Mutating an antibody against a KTSC domain protein

The target was a KTSC domain-containing protein from Eikenella: MHHQFVSSSNLLSVGYEYPVLEVRFKHGGCYQYHGVPEGVYHELLNAPSKGRYLHYQIKPFYPCYKVF

The starting antibody Fv, numbered sequentially along each chain, was: VH: QVQLVQSGAEVKKPGASVKVSCKASGYTFTIDEMHWVRQAPGQGLEWMGRIYPRIGITKYAPRLQDRVTMTRDTSTSTVYMELSSLRSEDTAVYYCARLRRGFAEDYWGQGTTVTVSS VL: DVVMTQSPLSLPVTLGQPASISCKSSQSLQIAAGNYMLHWFQQRPGQSPRRLIYKASNRDSGVPDRFSGSGSGTDFTLKISRVEAEDVGVYYCMQGTTEPLTFGQGTRLEIK

Predicted starting complex, target first:
């Protein structure tokens, strides 16, 4: 899955292949969120705080699986 | 209670366009994708596409991509599906459907019959 | 496109007897270990479709426990342990892994 680097205190990079959002954290670890709409991915990319968007708009609604 | 209420039946001639509406209530309209699925008489289900209402981003089935447009009006919690250059094989019941993100339930509109005949 | 093939297409069943519907996909529906984007829908006569099972084996809210789903990879099954009169209708599988989203042809369940 292709990732792009993002400006964030916590996130290193994000990737998306419908319906899977993949997030790599600066502290290490890579996680997939399943069933994520494409629109949510775009909102994450454009969010003023990507960490807060992930915490409030993604984590509560989509199952998460650790990749590494 | 979540409800999806669609516009009424339509009769069209070949070559015309049809625009079907789907009004949502009972949930935060903008946070879930809305899908459109059609069913020709006596036939199975065909996915037409989806829209994410908050930012209007869409994806369409490749077979229909040149003829279908999905839009929304967030102020009225309504999505629209427009199909142009109608043919007799477009005669079908058209459904809007909310496939809930991360939840167990789906919701479907009542269906809109579109009949294309000369 | 991912092709979804159901069998049988017509399923006459005696009331109170079990029913089983097969769905096969042209490619794996796995998106993670043990996670399959395969869903089952019921359409009763004259009604809109209703999802019964999501992600192969999870029953939707309000779906009777006589309905169960199983399978993995490319092979999936919907089972009804004891068919009731209200179960008459057409059953569709759908894959949610790859766009365009695609349905099986449908299985018409009838009481004989």
């Amino acid at each position: 899955m292709h990732h792009q680097f993002v400006s964030s205190s916590n996130l290193l990079s994000v990737g998306y292949e419908y319906p899977v959002l993949e997030v790599r954290f600066k502290h290490g670890g890579c996680y997939q969120y399943h069933g994520v709409p494409e629109g949510v991915y775009h909102e994450l990319l454009n969010a003023p705080s990507k960490g807060r968007y992930l915490h409030y708009q993604i984590k509560p609604f989509y199952p998460c699986y650790k990749v590494f | 209670q979540v409800q999806l209420v669609q516009s009424g039946a339509e009769v069209k001639k070949p070559g015309a366009s049809v625009k079907v509406s789907c009004k949502a209530s009972g949930y935060t309209f903008t946070i879930d994708e809305m899908h459109w699925v059609r069913q020709a008489p006596g036939q199975g289900l065909e996915w037409m596409g989806r829209i994410y209402p908050r930012i209007g981003i869409t994806k369409y089935a490749p077979r229909l991509q040149d003829r279908v447009t999905m839009t929304r009006d967030t102020s009225t919690s309504t999505v629209y599906m427009e199909l142009s250059s109608l043919r007799s094989e477009d005669t079908a019941v058209y459904y809007c459907a909310r496939l809930r993100r991360g939840f167990a339930e789906d919701y479907w509109g009542q269906g809109t019959t579109v009949t294309v005949s000369s | 496109d991912v092709v979804m093939t159901q069998s049988p297409l017509s399923l006459p069943v005696t009331l109170g007897q079990p029913a089983s519907i097969s769905c096969k996909s042209s490619q794996s529906l796995q998106i993670a270990a043990g996670n399959y984007m395969l869903h089952w829908f019921q359409q009763r006569p004259g009604q809109s479709p209703r999802r019964l099972i999501y992600k192969a084996s999870n029953r939707d809210s309000g779906v009777p426990d006589r309905f169960s789903g199983s399978g993995s990879g490319t092979d999936f099954t919907l089972k009804i342990s004891r068919v009731e009169a209200e179960d008459v209708g057409v059953y569709y599988c759908m894959q949610g892994t790859t766009e365009p989203l695609t349905f099986g042809q449908g299985t018409r369940l009838e009481i004989k």

Every structure and outcome described here was predicted by computer, not measured.

1. The first trial combined heavy-chain Tyr52Val, Ile55His and Arg101Val. Tyr52 lay against target Pro37, Gly39 and Val40 and hydrogen-bonded to Glu43, Ile55 touched target Gly39 and Glu43, and Arg101 met target Phe61 and Tyr62. The set was expected to hurt badly, so the start remained the working design. No reliable binding pose emerged, perhaps partly because valine could not cover the same surface as tyrosine.

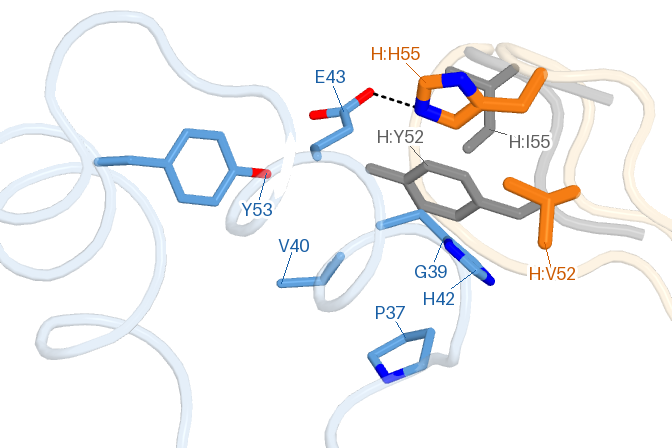
Heavy-chain Tyr52Val and Ile55His near target Pro37, Gly39 and Glu43, with old side chains gray, new ones orange and target residues blue. Each close-up shows one of several predicted models, with close polar atoms joined by dashes; the discussion ignores those that don't recur across predictions.

2. Heavy-chain Arg101Trp replaced the arginine on target Phe61 and Tyr62, while light-chain Asn35Tyr replaced a hydrogen-bond partner of target Tyr65. The pair was expected to help and entered the working design. Trp101 hydrogen-bonded to target Tyr18 and rested on Pro19, and Tyr35 spanned target His34 and Tyr65. Both aromatic side chains plausibly suited these ring-rich patches.

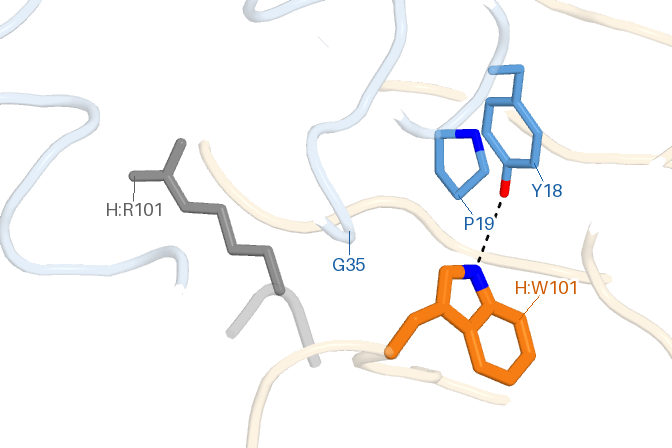
Heavy-chain Arg101Trp near target Tyr18 and Pro19, with the old binder laid onto the new pose.

3. Heavy-chain Ile55Asp and Phe103His came next. Ile55 touched target Gly39 and Glu43, and Phe103 sat against target Phe61, Tyr62 and Pro63. Expected to hurt, the mutations were dropped. His103 kept target Pro63 and bonded to the Phe61 backbone, but Asp55 only grazed target Gly39. Its charge may have repelled target Glu43, which also lost contact with heavy-chain Tyr52.

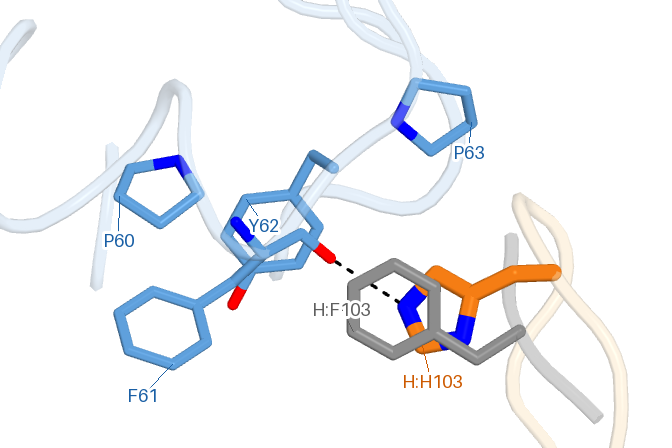
Heavy-chain Phe103His beside target Phe61, Tyr62 and Pro63.

4. Heavy-chain Trp101Asp changed the residue on target Tyr18 and Pro19, and light-chain Thr97Tyr changed one that brushed target Tyr18. This was expected to hurt considerably. Asp101 scarcely reached target Gly35, and Tyr97 only skimmed target Tyr18 and Pro19, so apparently neither made up for the tryptophan.

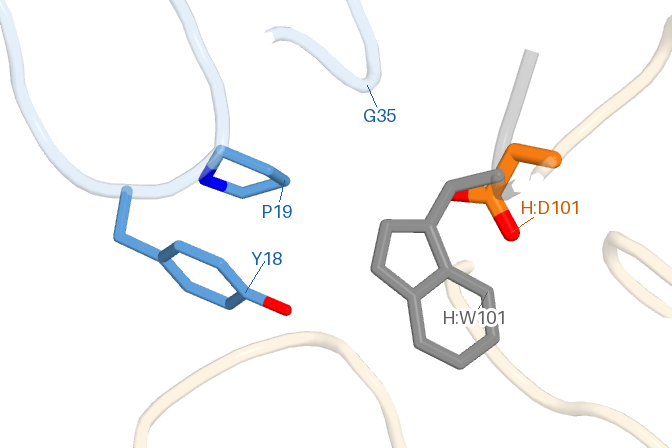
Heavy-chain Trp101Asp beside target Tyr18, Pro19 and Gly35.

5. This trial made heavy-chain Glu33Leu, Arg50Tyr and Tyr52Val. Glu33 hydrogen-bonded to target Tyr18, Arg50 formed a salt bridge with target Glu38, and Tyr52 covered target Pro37 and the adjoining helix. The trio was expected to hurt severely. The antibody could not be placed with confidence, possibly because several polar anchors went at once.

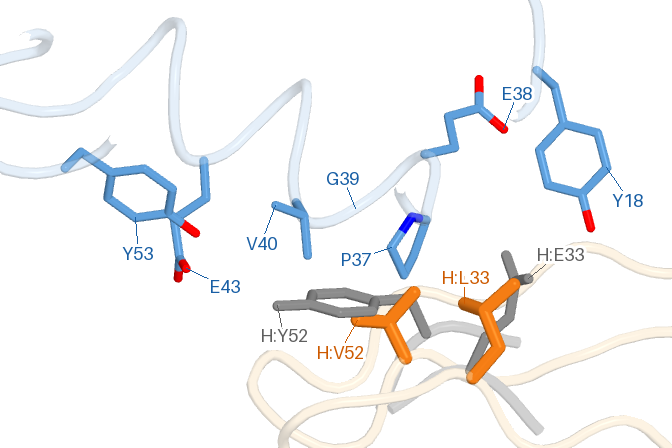
Heavy-chain Tyr52Val and Glu33Leu near target Tyr18, Pro37 and Glu43.

6. Light-chain Tyr35Val and Lys55Ile altered a ring lying on target His34 and Tyr65 and a lysine hydrogen-bonded to that Tyr65. Together they were expected to hurt greatly. Val35 kept both partners, but Ile55 merely brushed target Pro63, and three heavy-chain residues lost some packing. The missing bond and looser fit may both have contributed.

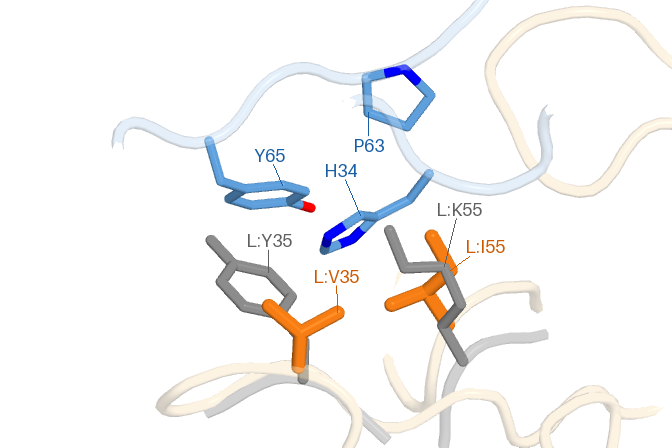
Light-chain Tyr35Val and Lys55Ile near target His34, Pro63 and Tyr65.

7. Heavy-chain Ile55Leu and Trp101Pro came with light-chain Ile31Thr. The old residues touched target Gly39 and Glu43, Tyr18 and Pro19, and Val20 and His34, respectively. The combination was expected to hurt badly. Leu55 preserved its contacts, Pro101 met target Pro19 and Gly35 but not Tyr18, and Thr31 only grazed target Glu17. New contacts elsewhere apparently could not offset the losses.

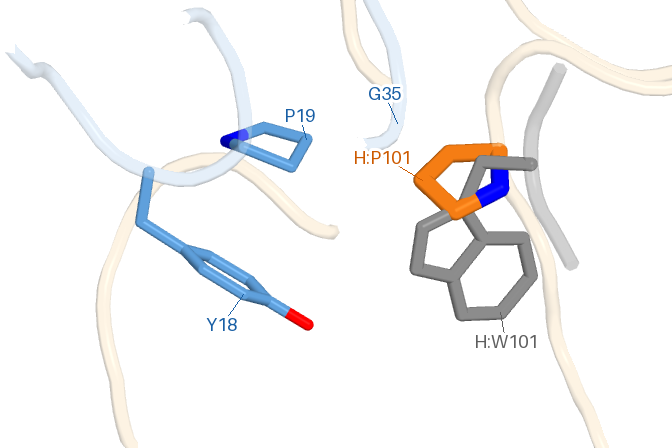
Heavy-chain Trp101Pro beside target Tyr18, Pro19 and Gly35.

8. Among light-chain Gln30Leu, Tyr35Asn and Tyr36Asn, only position 35 had steady target partners, His34 and Tyr65. These mutations were expected to hurt. Asn35 hydrogen-bonded to target His34 but left Tyr65, while the other two stayed out of contact. Lost packing or an altered loop shape could have been responsible.

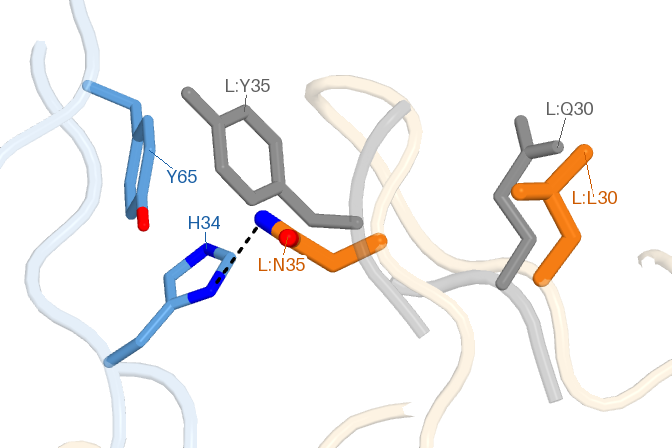
Light-chain Tyr35Asn and Gln30Leu with target His34 and Tyr65.

9. Heavy-chain Trp101Ala and light-chain Tyr35Ile replaced two aromatics, the first on target Tyr18 and Pro19, the second on target His34 and Tyr65. The exchange was expected to hurt a great deal. Ile35 retained its partners, but Ala101 had no lasting contact, and heavy-chain Glu33 let go of target Tyr18. The tryptophan may therefore have helped organize the site around that tyrosine.

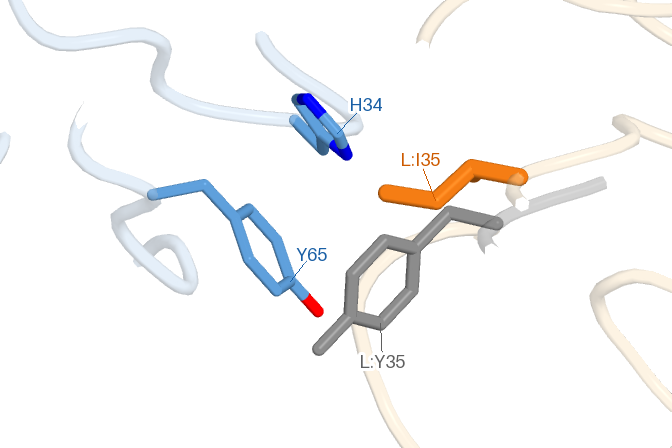
Light-chain Tyr35Ile beside target His34 and Tyr65.

10. Heavy-chain Tyr52Phe removed the hydroxyl from a residue bonded to target Glu43, and heavy-chain Ile57Gln changed one lying on target Glu38 and His42. The pair was expected to make little difference and was not kept. Phe52 still covered target Pro37, Gly39 and Val40, while Gln57 added hydrogen bonds to target Glu38 and the Gly39 backbone. Either the ring mattered more than its hydroxyl, or gains and losses cancelled.

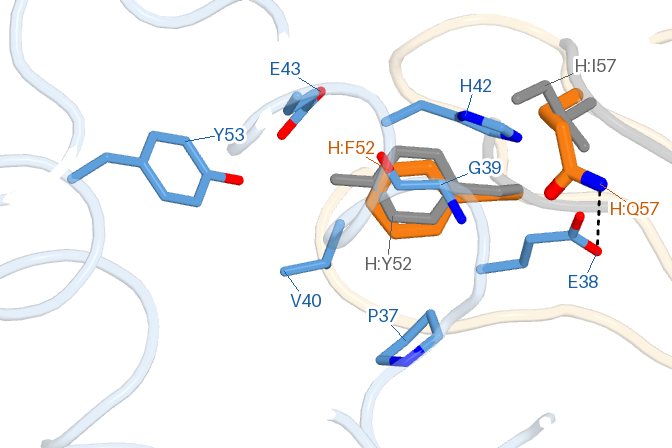
Heavy-chain Tyr52Phe and Ile57Gln near target Pro37, Glu38, His42 and Glu43.

11. Heavy-chain Glu33Tyr and Phe103Trp enlarged two residues, one on target Tyr18 and Pro37, the other on target Phe61, Tyr62 and Pro63. Doing so was expected to hurt severely. Crowding was a possible cause, though there was no dependable pose to inspect.

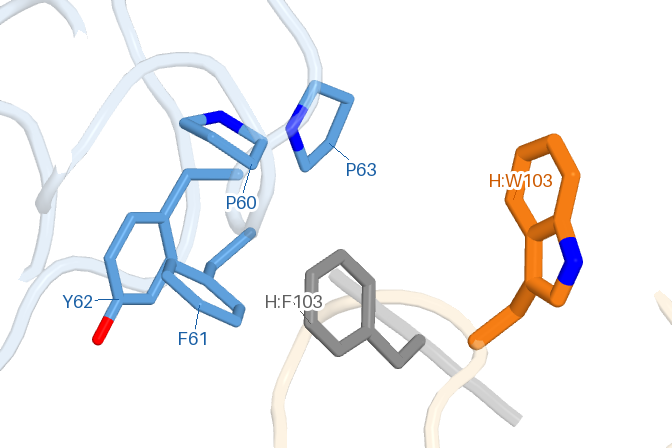
Heavy-chain Phe103Trp near target Phe61, Tyr62 and Pro63, with the variant laid onto the earlier design's pose.

12. Heavy-chain Ile31Arg and light-chain Gly96Ser changed residues that hardly reached target Tyr62 and Pro19, respectively. They were expected to help, and both joined the working design. Arg31 lay against target Phe61, Ser96 brushed target Tyr18 and Pro19, and heavy-chain Trp101 gained packing against that Tyr18. Arginine's reach or the snugger tryptophan could have supplied the benefit.

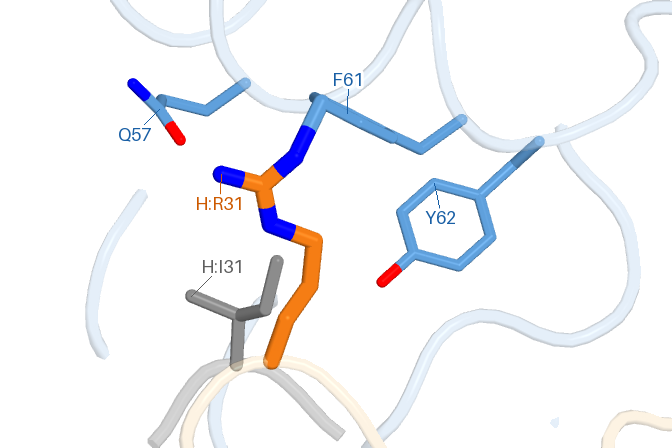
Heavy-chain Ile31Arg near target Gln57, Phe61 and Tyr62.

13. Heavy-chain Ile55Leu and Gly102Ala accompanied light-chain Ala33Pro. Ile55 touched target Gly39 and Glu43, Gly102 skimmed target His34, Gly35 and Pro63, and Ala33 had no steady partner. Expected to help, all three were carried forward. Leu55 kept the same contacts, Ala102 settled on target His34 and Pro63, and Pro33 and neighboring light-chain Ala32 met target Tyr65. This packing seemingly outweighed the loss of hydrogen bonds from light-chain Lys55. Heavy-chain Arg31 also shifted from target Phe61 to Gln57.

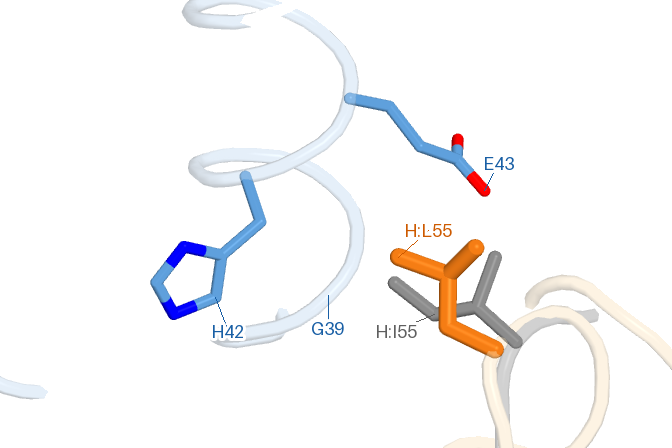
Heavy-chain Ile55Leu beside target Gly39, His42 and Glu43.

14. Heavy-chain Leu55Ile restored isoleucine beside target Gly39 and Glu43, while light-chain Tyr35Val shrank the residue on target His34 and Tyr65. This was expected neither to help nor to hurt, and the working design stood. Ile55 matched leucine's contacts, and Val35 kept only target His34. Light-chain Ala32 and Pro33 perhaps now covered target Tyr65 well enough.

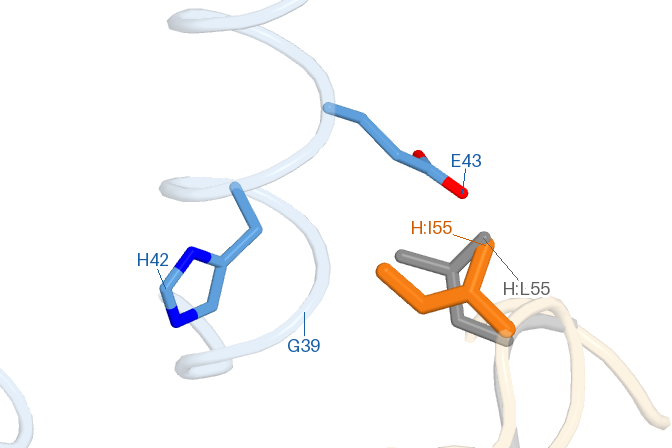
Heavy-chain Leu55Ile beside target Gly39, His42 and Glu43.

15. Heavy-chain Arg31Pro, Arg50Ile and Phe103Trp were tried together. Arg31 hydrogen-bonded to target Gln57, Arg50 touched target Tyr18 and paired with Glu38, and Phe103 rested on target Phe61 and Pro63. The set was expected to hurt badly. No trustworthy pose resulted, leaving lost arginine bonds and an oversized ring as possible explanations.

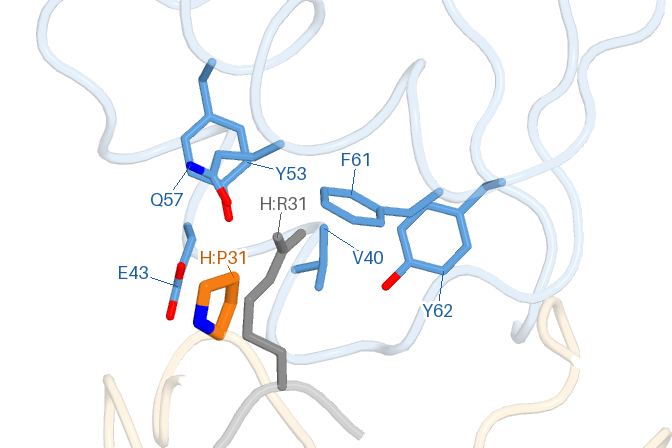
Heavy-chain Arg31Pro near target Tyr53, Gln57 and Phe61.

16. Heavy-chain Arg31Ser and Leu55Val shortened the arginine bonded to target Gln57 and the leucine on target Gly39 and Glu43. The trimming was expected to hurt. Ser31 made no steady contact and Val55 kept only target Glu43, suggesting that reach mattered at one or both positions.

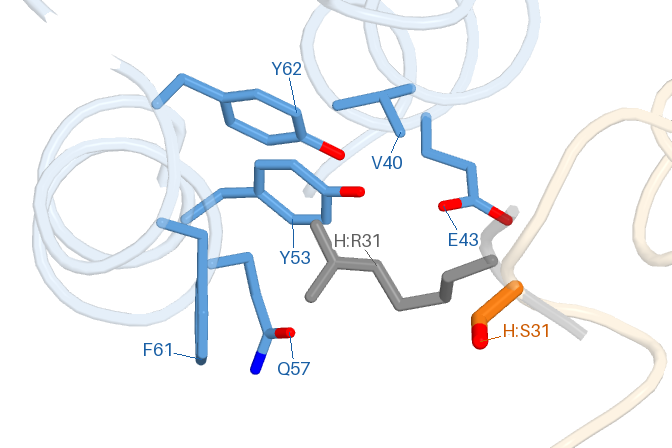
Heavy-chain Arg31Ser near target Tyr53, Gln57 and Phe61.

17. Heavy-chain Arg31Leu and Leu55Tyr changed the same partners of target Gln57, Gly39 and Glu43. This pair, too, was expected to hurt. Tyr55 hydrogen-bonded to target Glu43 and Asn46, but Leu31 lost target Gln57, and heavy-chain Glu33 lost target Tyr18 and Pro37. The new bonds may have come at the price of a shifted interface.

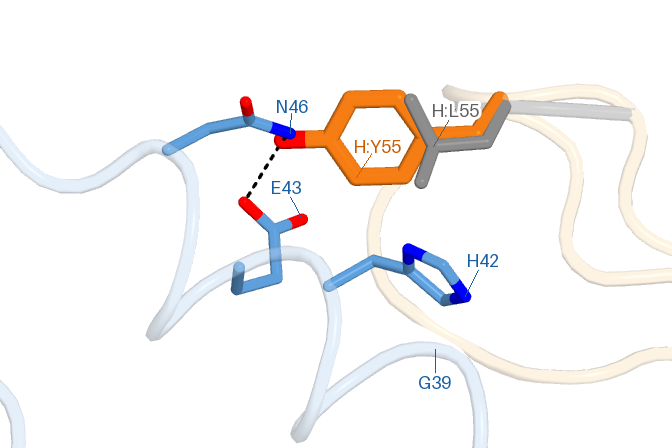
Heavy-chain Leu55Tyr near target His42, Glu43 and Asn46, with the old binder laid onto the new pose.

The best design came from trial 13 and was predicted to be far better than the start. It carried heavy-chain Ile31Arg, Ile55Leu, Arg101Trp and Gly102Ala, plus light-chain Ala33Pro, Asn35Tyr and Gly96Ser: VH: QVQLVQSGAEVKKPGASVKVSCKASGYTFTRDEMHWVRQAPGQGLEWMGRIYPRLGITKYAPRLQDRVTMTRDTSTSTVYMELSSLRSEDTAVYYCARLRWAFAEDYWGQGTTVTVSS VL: DVVMTQSPLSLPVTLGQPASISCKSSQSLQIAPGYYMLHWFQQRPGQSPRRLIYKASNRDSGVPDRFSGSGSGTDFTLKISRVEAEDVGVYYCMQSTTEPLTFGQGTRLEIK

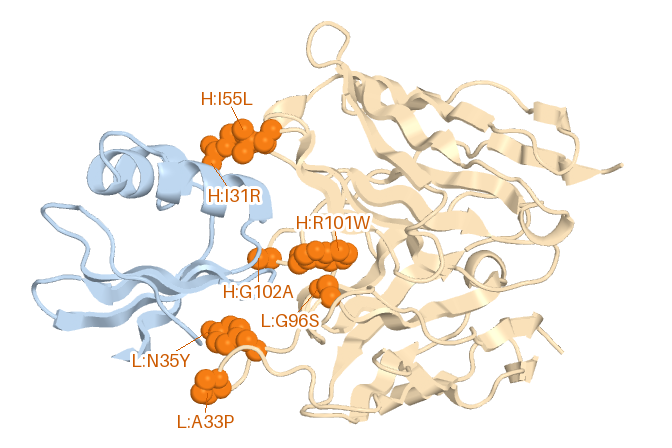
The final complex, with the target pale blue, the binder pale orange and side chains that differ from the start as orange spheres.

Because mutations always came in groups, the preferences at individual positions are inferences. The predictions favored surrounding target Tyr18 with a large aromatic hydrogen-bond donor, heavy-chain Trp101, supported by heavy-chain Glu33 and Arg50. Along the target helix bearing Glu38 and Glu43, they favored keeping the salt bridges from heavy-chain Arg50 and Arg54, with an aromatic ring at heavy-chain 52 and leucine or isoleucine at 55. Heavy-chain Arg31 supplied the length and polarity to bond with target Gln57.

Around target His34, Phe61, Pro63 and Tyr65, the predictions favored close, largely nonpolar packing from heavy-chain Ala102 and Phe103 and light-chain Ile31, Pro33 and Tyr35, although valine was tolerated at 35 in the final background. They argued against combinations that, on the heavy chain, removed Trp101, replaced Glu33, Arg50 or Phe103, shortened Arg31, stripped the ring from position 52 or put an acid at 55.